Biochemist: The target is a histidine kinase/HSP90-like ATPase domain-containing protein from Azospirillum: MDDTVTNRLDLVLRNELSELERLAAAVDEFIERYDLPPGLGFKFNLCFDELITNTVSYGYGDSGPHEIRVRLESDAVEMRAEVEDDAAAFDPFDEAPPPDLTSAVEDRRVGGLGVFLVKKTMDRAIYRREGDRNLVLLAKALA

The starting design is a 68-residue minibinder: DDERLERFMRAALRLFRELRRIGLSPEEQAEAKALFWRIVTGDDDPDPDFDRIADRVIAIVERALRER

Predicted structure:
Amino acid sequence: MDDTVTNRLDLVLRNELSELERLAAAVDEFIERYDLPPGLGFKFNLCFDELITNTVSYGYGDSGPHEIRVRLESDAVEMRAEVEDDAAAFDPFDEAPPPDLTSAVEDRRVGGLGVFLVKKTMDRAIYRREGDRNLVLLAKALA
Amino acid sequence: DDERLERFMRAALRLFRELRRIGLSPEEQAEAKALFWRIVTGDDDPDPDFDRIADRVIAIVERALRER
């Protein structure tokens, strides 16, 4: 008897920022459909906004068509997301300095705030490079 | 605390979405996010109104766009 139930949704996004609205709607629908805690929606959407905006804005050397693949999953313990793209290799969780309240010198890559927020909202945030693809895994416990 | 962090994250998400909707370049979005962070971290208010701060940043951006 299989004692594992995994809810799953796959999306394929174009490398366009307008696709984030479609993703956000899918996340909300996924959470409602499977009775997940409502607070998870904004957490995952905040992470997606930062990660995918960075990929679309900085990850491609050309403006050609590219796909970003998103998989949402949940089980009895946690909600997870996988984001996969063929952009340039970039680990968003690499040793960036934490924000410093006393520093007026800003790194113009203030996407550091976005990465900081991902690390504060998720229980796990893992980056892997597989061949020519980036894979980011996010996970947040249901309780 | 967790409630304050949640209010901050909700305001930040709204700001990020508005900056995208306005159509800013990636560099302009980064600058607006930096401004938001600077106001939030420079405020001595123990209970900041993060939505009001986000609205202030949006207004600054919209004014700058009109003046281009």

Where do they meet?

Structural biologist: At a mostly helical site. The target offers hydrophobic F42, L46, L113 and L117, acidic D49 and E50, and polar S57 and Y58. The first two of the binder's three helices cover this surface. All structures and binding changes here come from a model's predictions, with nothing measured.

Biochemist: What do R20I, F36I and W37M do?

Structural biologist: The design underperforms in silico. Originally, R20 in helix 1 forms a salt bridge with target D49. In helix 2, W37 rests against target L113 and F116, and F36 grazes L113. Losing charge and aromatic surface may both matter, but the new placement is uncertain. The start remains the current lead.

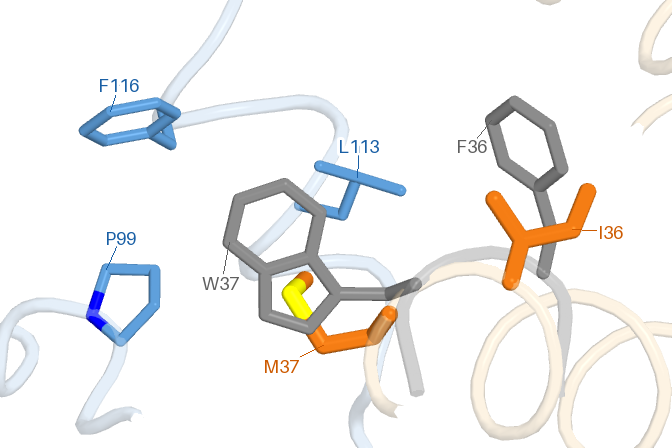
W37M and F36I are overlaid on the earlier pose near target P99, L113 and F116, with old side chains gray, new ones orange and target residues blue. Dashes in these pictures mark polar contacts in a single prediction; the description keeps to bonds found in a majority of the models.

Biochemist: And A12Y with F16R?

Structural biologist: They are predicted to boost binding, and this becomes the current lead. In helix 1, A12 has no stable contact, whereas Y12 reaches target L113 and L117. F16 lies against those leucines, L46 and E50; R16 instead forms salt bridges with target D49 and E50 and hydrogen-bonds to the D49 backbone. The binder shifts, losing its M9 contact with target T121 and its K33 bridge to target E50. Plausibly, tyrosine takes over the hydrophobic patch while arginine satisfies the acids.

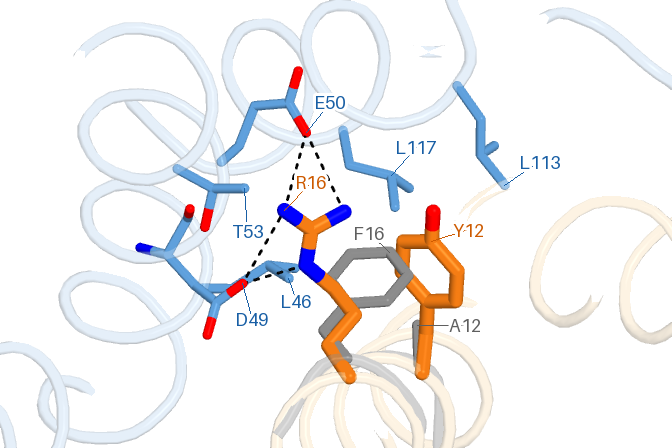
F16R and A12Y are shown with target L46, D49, E50, L113 and L117.

Biochemist: From there, what about M9V and Y12T?

Structural biologist: A predicted loss. In the current lead, M9 covers target F42, L46 and L117, and Y12 covers L113 and L117. The shorter replacements may leave that patch underfilled, though there is no reliable pose to check.

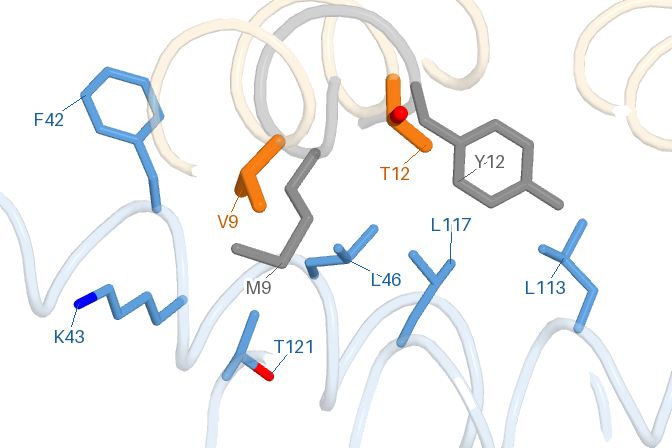
M9V and Y12T appear beside target F42, L46, L113 and L117.

Biochemist: How do R16K, R17E and E27T fare?

Structural biologist: The design is less likely to bind, by the model, and its orientation is unresolved. Lysine keeps R16's charge but may not span target D49 and E50 as arginine's broad guanidinium group does. Neighboring R17 skims target A24, N45 and D49, so glutamate there could be repelled by the acid. E27, in helix 2, has no regular partner.

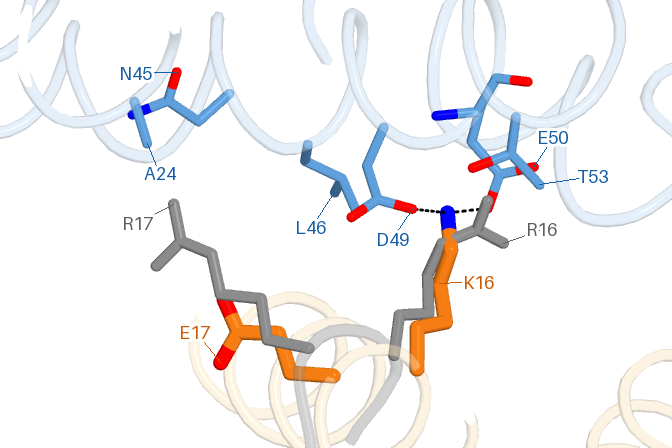
R16K and R17E are drawn with target A24, N45, D49 and E50.

Biochemist: What about R16H and R17K?

Structural biologist: The predicted effect is negative, without a dependable pose. Position 17 stays positive, but histidine at 16 is shorter than arginine and mostly neutral, so it probably cannot maintain both bridges to the target's acids.

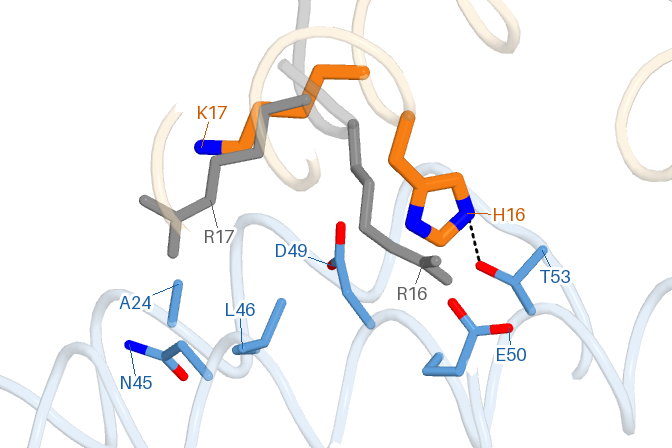
R16H and R17K are shown near target N45, D49 and E50.

Biochemist: And L5I alone?

Structural biologist: It is predicted to diminish binding. L5, early in helix 1, leans on target K120. Isoleucine branches closer to the backbone, suggesting that shape matters beyond hydrophobicity, though its own contacts are uncertain.

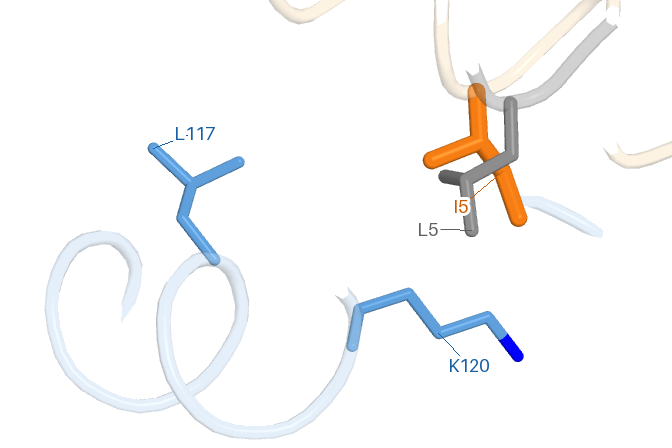
L5I appears with target L117 and K120.

Biochemist: What happens with R17K, E27K, A30V and K33W?

Structural biologist: This design underperforms in silico and cannot be placed with confidence. R17 only brushes the target, and the three helix 2 residues have no consistent contact in the current lead, so the contacts do not explain the result.

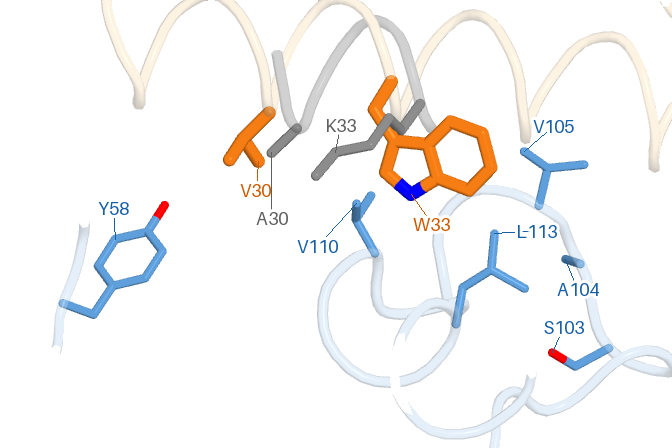
A30V and K33W are drawn near target Y58, V105, V110 and L113.

Biochemist: And R10Y, A30G and A34S?

Structural biologist: A large predicted loss, with no trustworthy pose. R10 in helix 1 lies against target F42, while neither alanine holds a steady contact. Tyrosine might fit poorly, or glycine and serine might destabilize helix 2, since both favor helices less than alanine does.

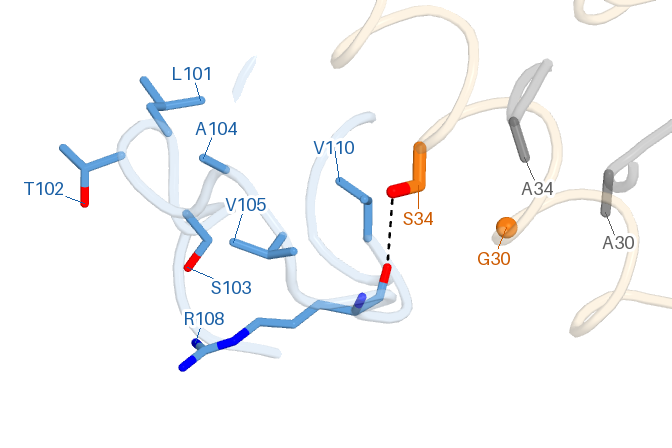
A34S and A30G appear near target L101, V105, R108 and V110.

Biochemist: How about P26T, A30D and L65I?

Structural biologist: The design outperforms in silico and becomes the current lead. In helix 2, P26 only grazes target S57 and Y58, whereas T26 settles against Y58. D30 adds a hydrogen bond to that tyrosine, which alanine's side chain cannot make. Position 65, in helix 3, stays outside the interface. Engaging target Y58 is the likely benefit, though no edit is isolated.

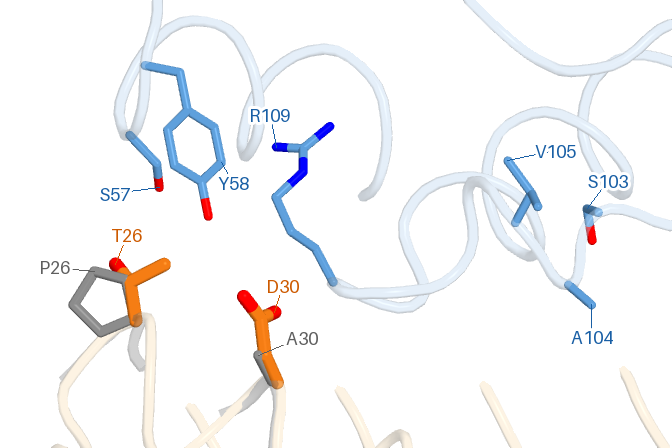
P26T and A30D are shown with target S57, Y58, V105 and R109.

Biochemist: What does E6D do?

Structural biologist: It gives a predicted gain and is carried forward. This helix 1 position keeps its contact with target F42 and adds a salt bridge to target K43. The charge is unchanged, so the shorter side chain presumably positions its carboxylate better.

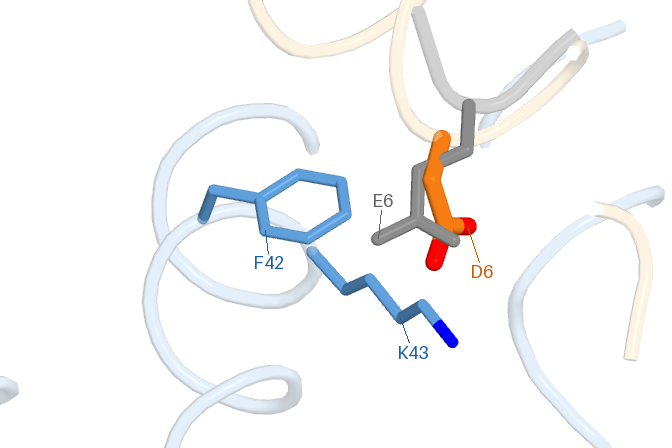
E6D is drawn beside target F42 and K43.

Biochemist: And F8L, R10K, R38A and R56Q?

Structural biologist: The predicted effect is positive, and all four join the current lead. In helix 1, F8 covers target L113 and L117, while L8 only skims L117 here. K10 preserves the contact with target F42. Positions 38 and 56, in helices 2 and 3, lack stable contacts before and after. Binder F36 now rests on target L113, which may help, but the cause is unclear.

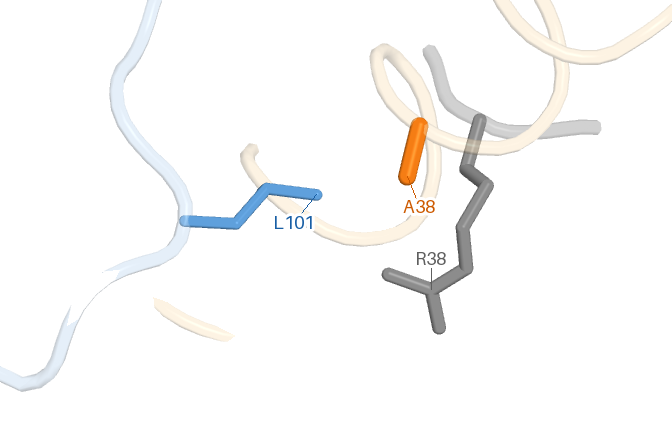
R38A is shown near target L101.

Biochemist: What about L13S?

Structural biologist: It is predicted to diminish binding sharply. L13 sits midway along helix 1, against target F42, N45, L46 and D49. Small, polar serine probably leaves that central space unfilled. The new pose is uncertain, but the effect belongs to this one edit.

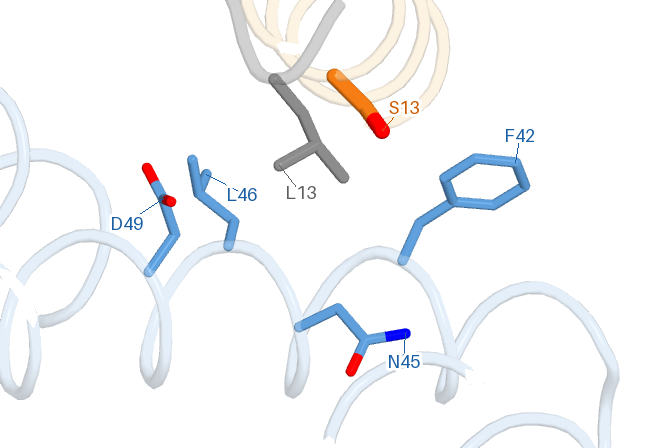
L13S appears with target F42, N45, L46 and D49.

Biochemist: How do M9T, T41A and E67A fare?

Structural biologist: This design is more likely to bind, by the model, and becomes the current lead. By now M9 touches target F42, K43, L46, L117 and T121; T9 keeps just F42 and L46. Positions 41 and 67, in helices 2 and 3, have no lasting contact either way. The contacts do not account for the gain, but a small side chain at 9 is evidently tolerated with Y12 present.

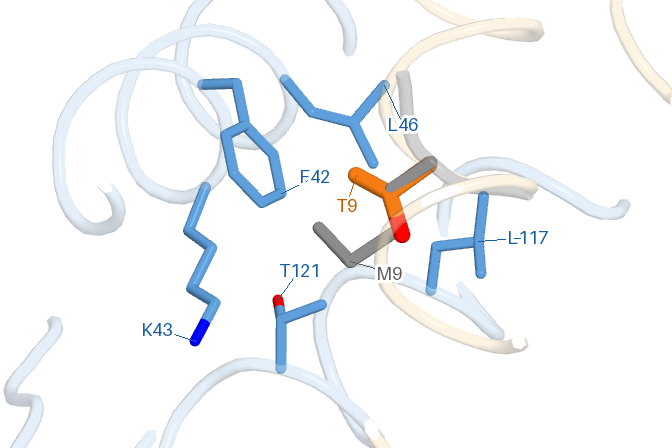
M9T is drawn with target F42, K43, L46, L117 and T121.

Biochemist: And L19A with W37G?

Structural biologist: The design underperforms in silico by a wide margin. Glycine loses W37's contact with target L113, while position 19 in helix 1 has none to lose. Binder T26 and D30 also let go of target Y58. New contacts, from Y12 to target G114 and from I39 to target L113 and F116, apparently do not compensate. The smaller residues may also loosen the binder's fold.

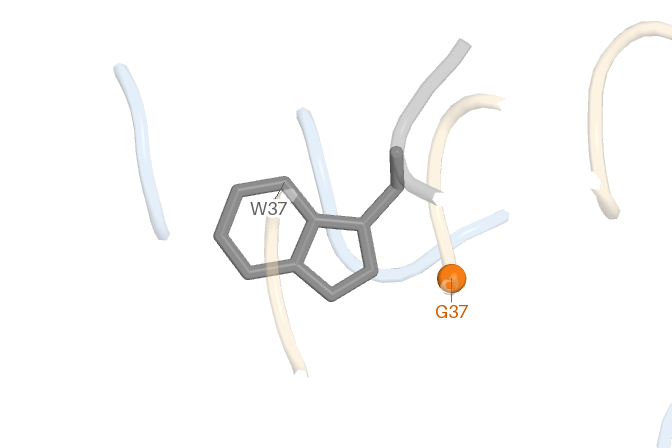
W37G is shown with the old binder overlaid on the new pose and no target residue close enough to draw.

Biochemist: What about L8W, L13I, D30I and L35Y?

Structural biologist: The predicted effect is strongly negative, and no placement is convincing. In the current lead, L8 lies against target L113 and L117, where tryptophan may be too bulky. Isoleucine reshapes the central position 13 and cannot reproduce D30's hydrogen bond to target Y58. L35 has no steady target partner. Any of these edits could contribute.

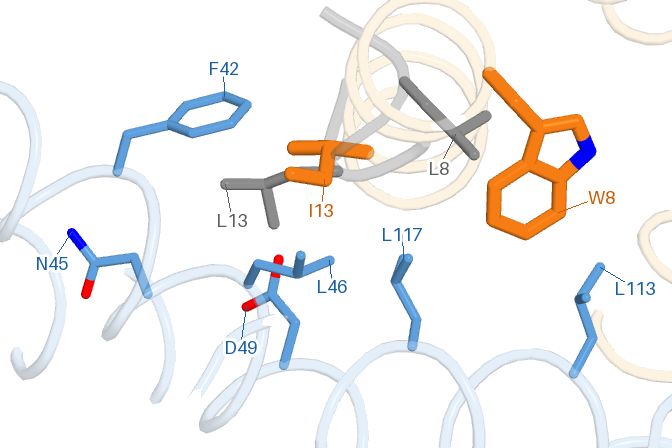
L13I and L8W appear beside target F42, L46, L113 and L117.

Biochemist: And Y12I, R16V, T26Y and F36L?

Structural biologist: A large predicted loss. I12 retains the contacts with target L46, L113 and L117, and Y26 spreads across target T53, N54, S57 and Y58. However, V16 hardly reaches target D49 and E50, and L36 loses target L113. As the binder shifts, R20 meets target L20 and K33 bridges to target E50, but D30 loses its bond to target Y58. Extra packing seemingly cannot replace the lost polar interactions.

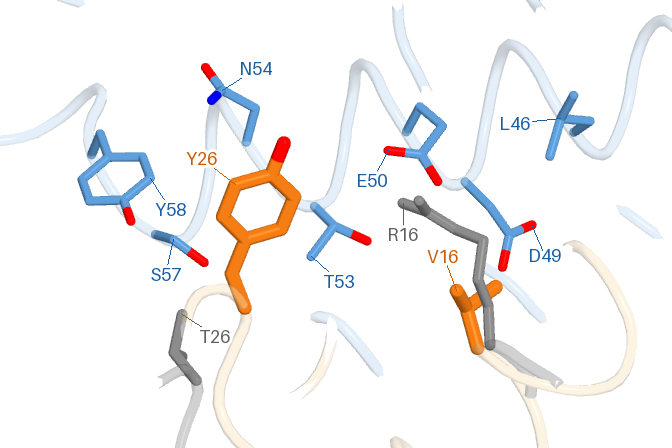
T26Y and R16V are shown with target D49, E50, T53, N54, S57 and Y58.

Biochemist: Which design is best overall?

Structural biologist: The one carrying E6D, F8L, M9T, R10K, A12Y, F16R, P26T, A30D, R38A, T41A, R56Q, L65I and E67A. It far outperforms the start in silico, with a confidently predicted interface. Its sequence is: DDERLDRLTKAYLRLRRELRRIGLSTEEQDEAKALFWAIVAGDDDPDPDFDRIADQVIAIVERAIRAR

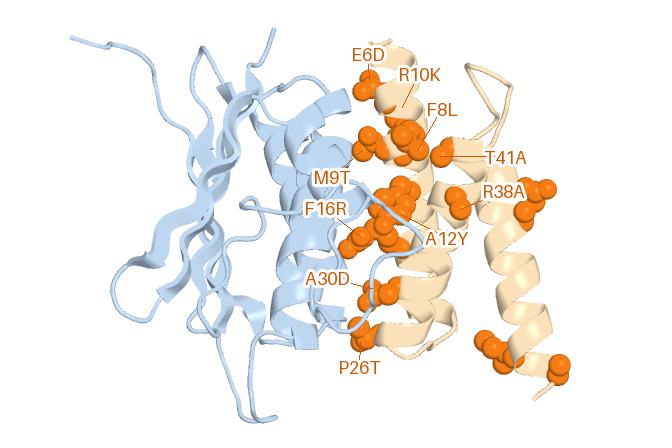
The whole final complex shows the target in pale blue and the binder in pale orange, with side chains that differ from the start as orange spheres.

Biochemist: So what does this target want from a binder?

Structural biologist: The predictions favor a hydrophobic center with well-placed polar partners around it. On binder helix 1, L8, T9, Y12 and L13 cover the target's F42, L46, L113 and L117, flanked by L5 on target K120 and K10 on target F42. Arginine at 16 pairs with target D49 and E50, R20 also bridges to D49, and a short acid at 6 meets target K43. On helix 2, T26 and D30 engage target Y58, while aromatic F36 and W37 cover target L113.

Single edits argue against serine at binder position 13 and isoleucine at 5. Combined edits suggest, less directly, that one should avoid replacing R16, stripping the aromatics from 36 and 37, or putting glycine into helix 2.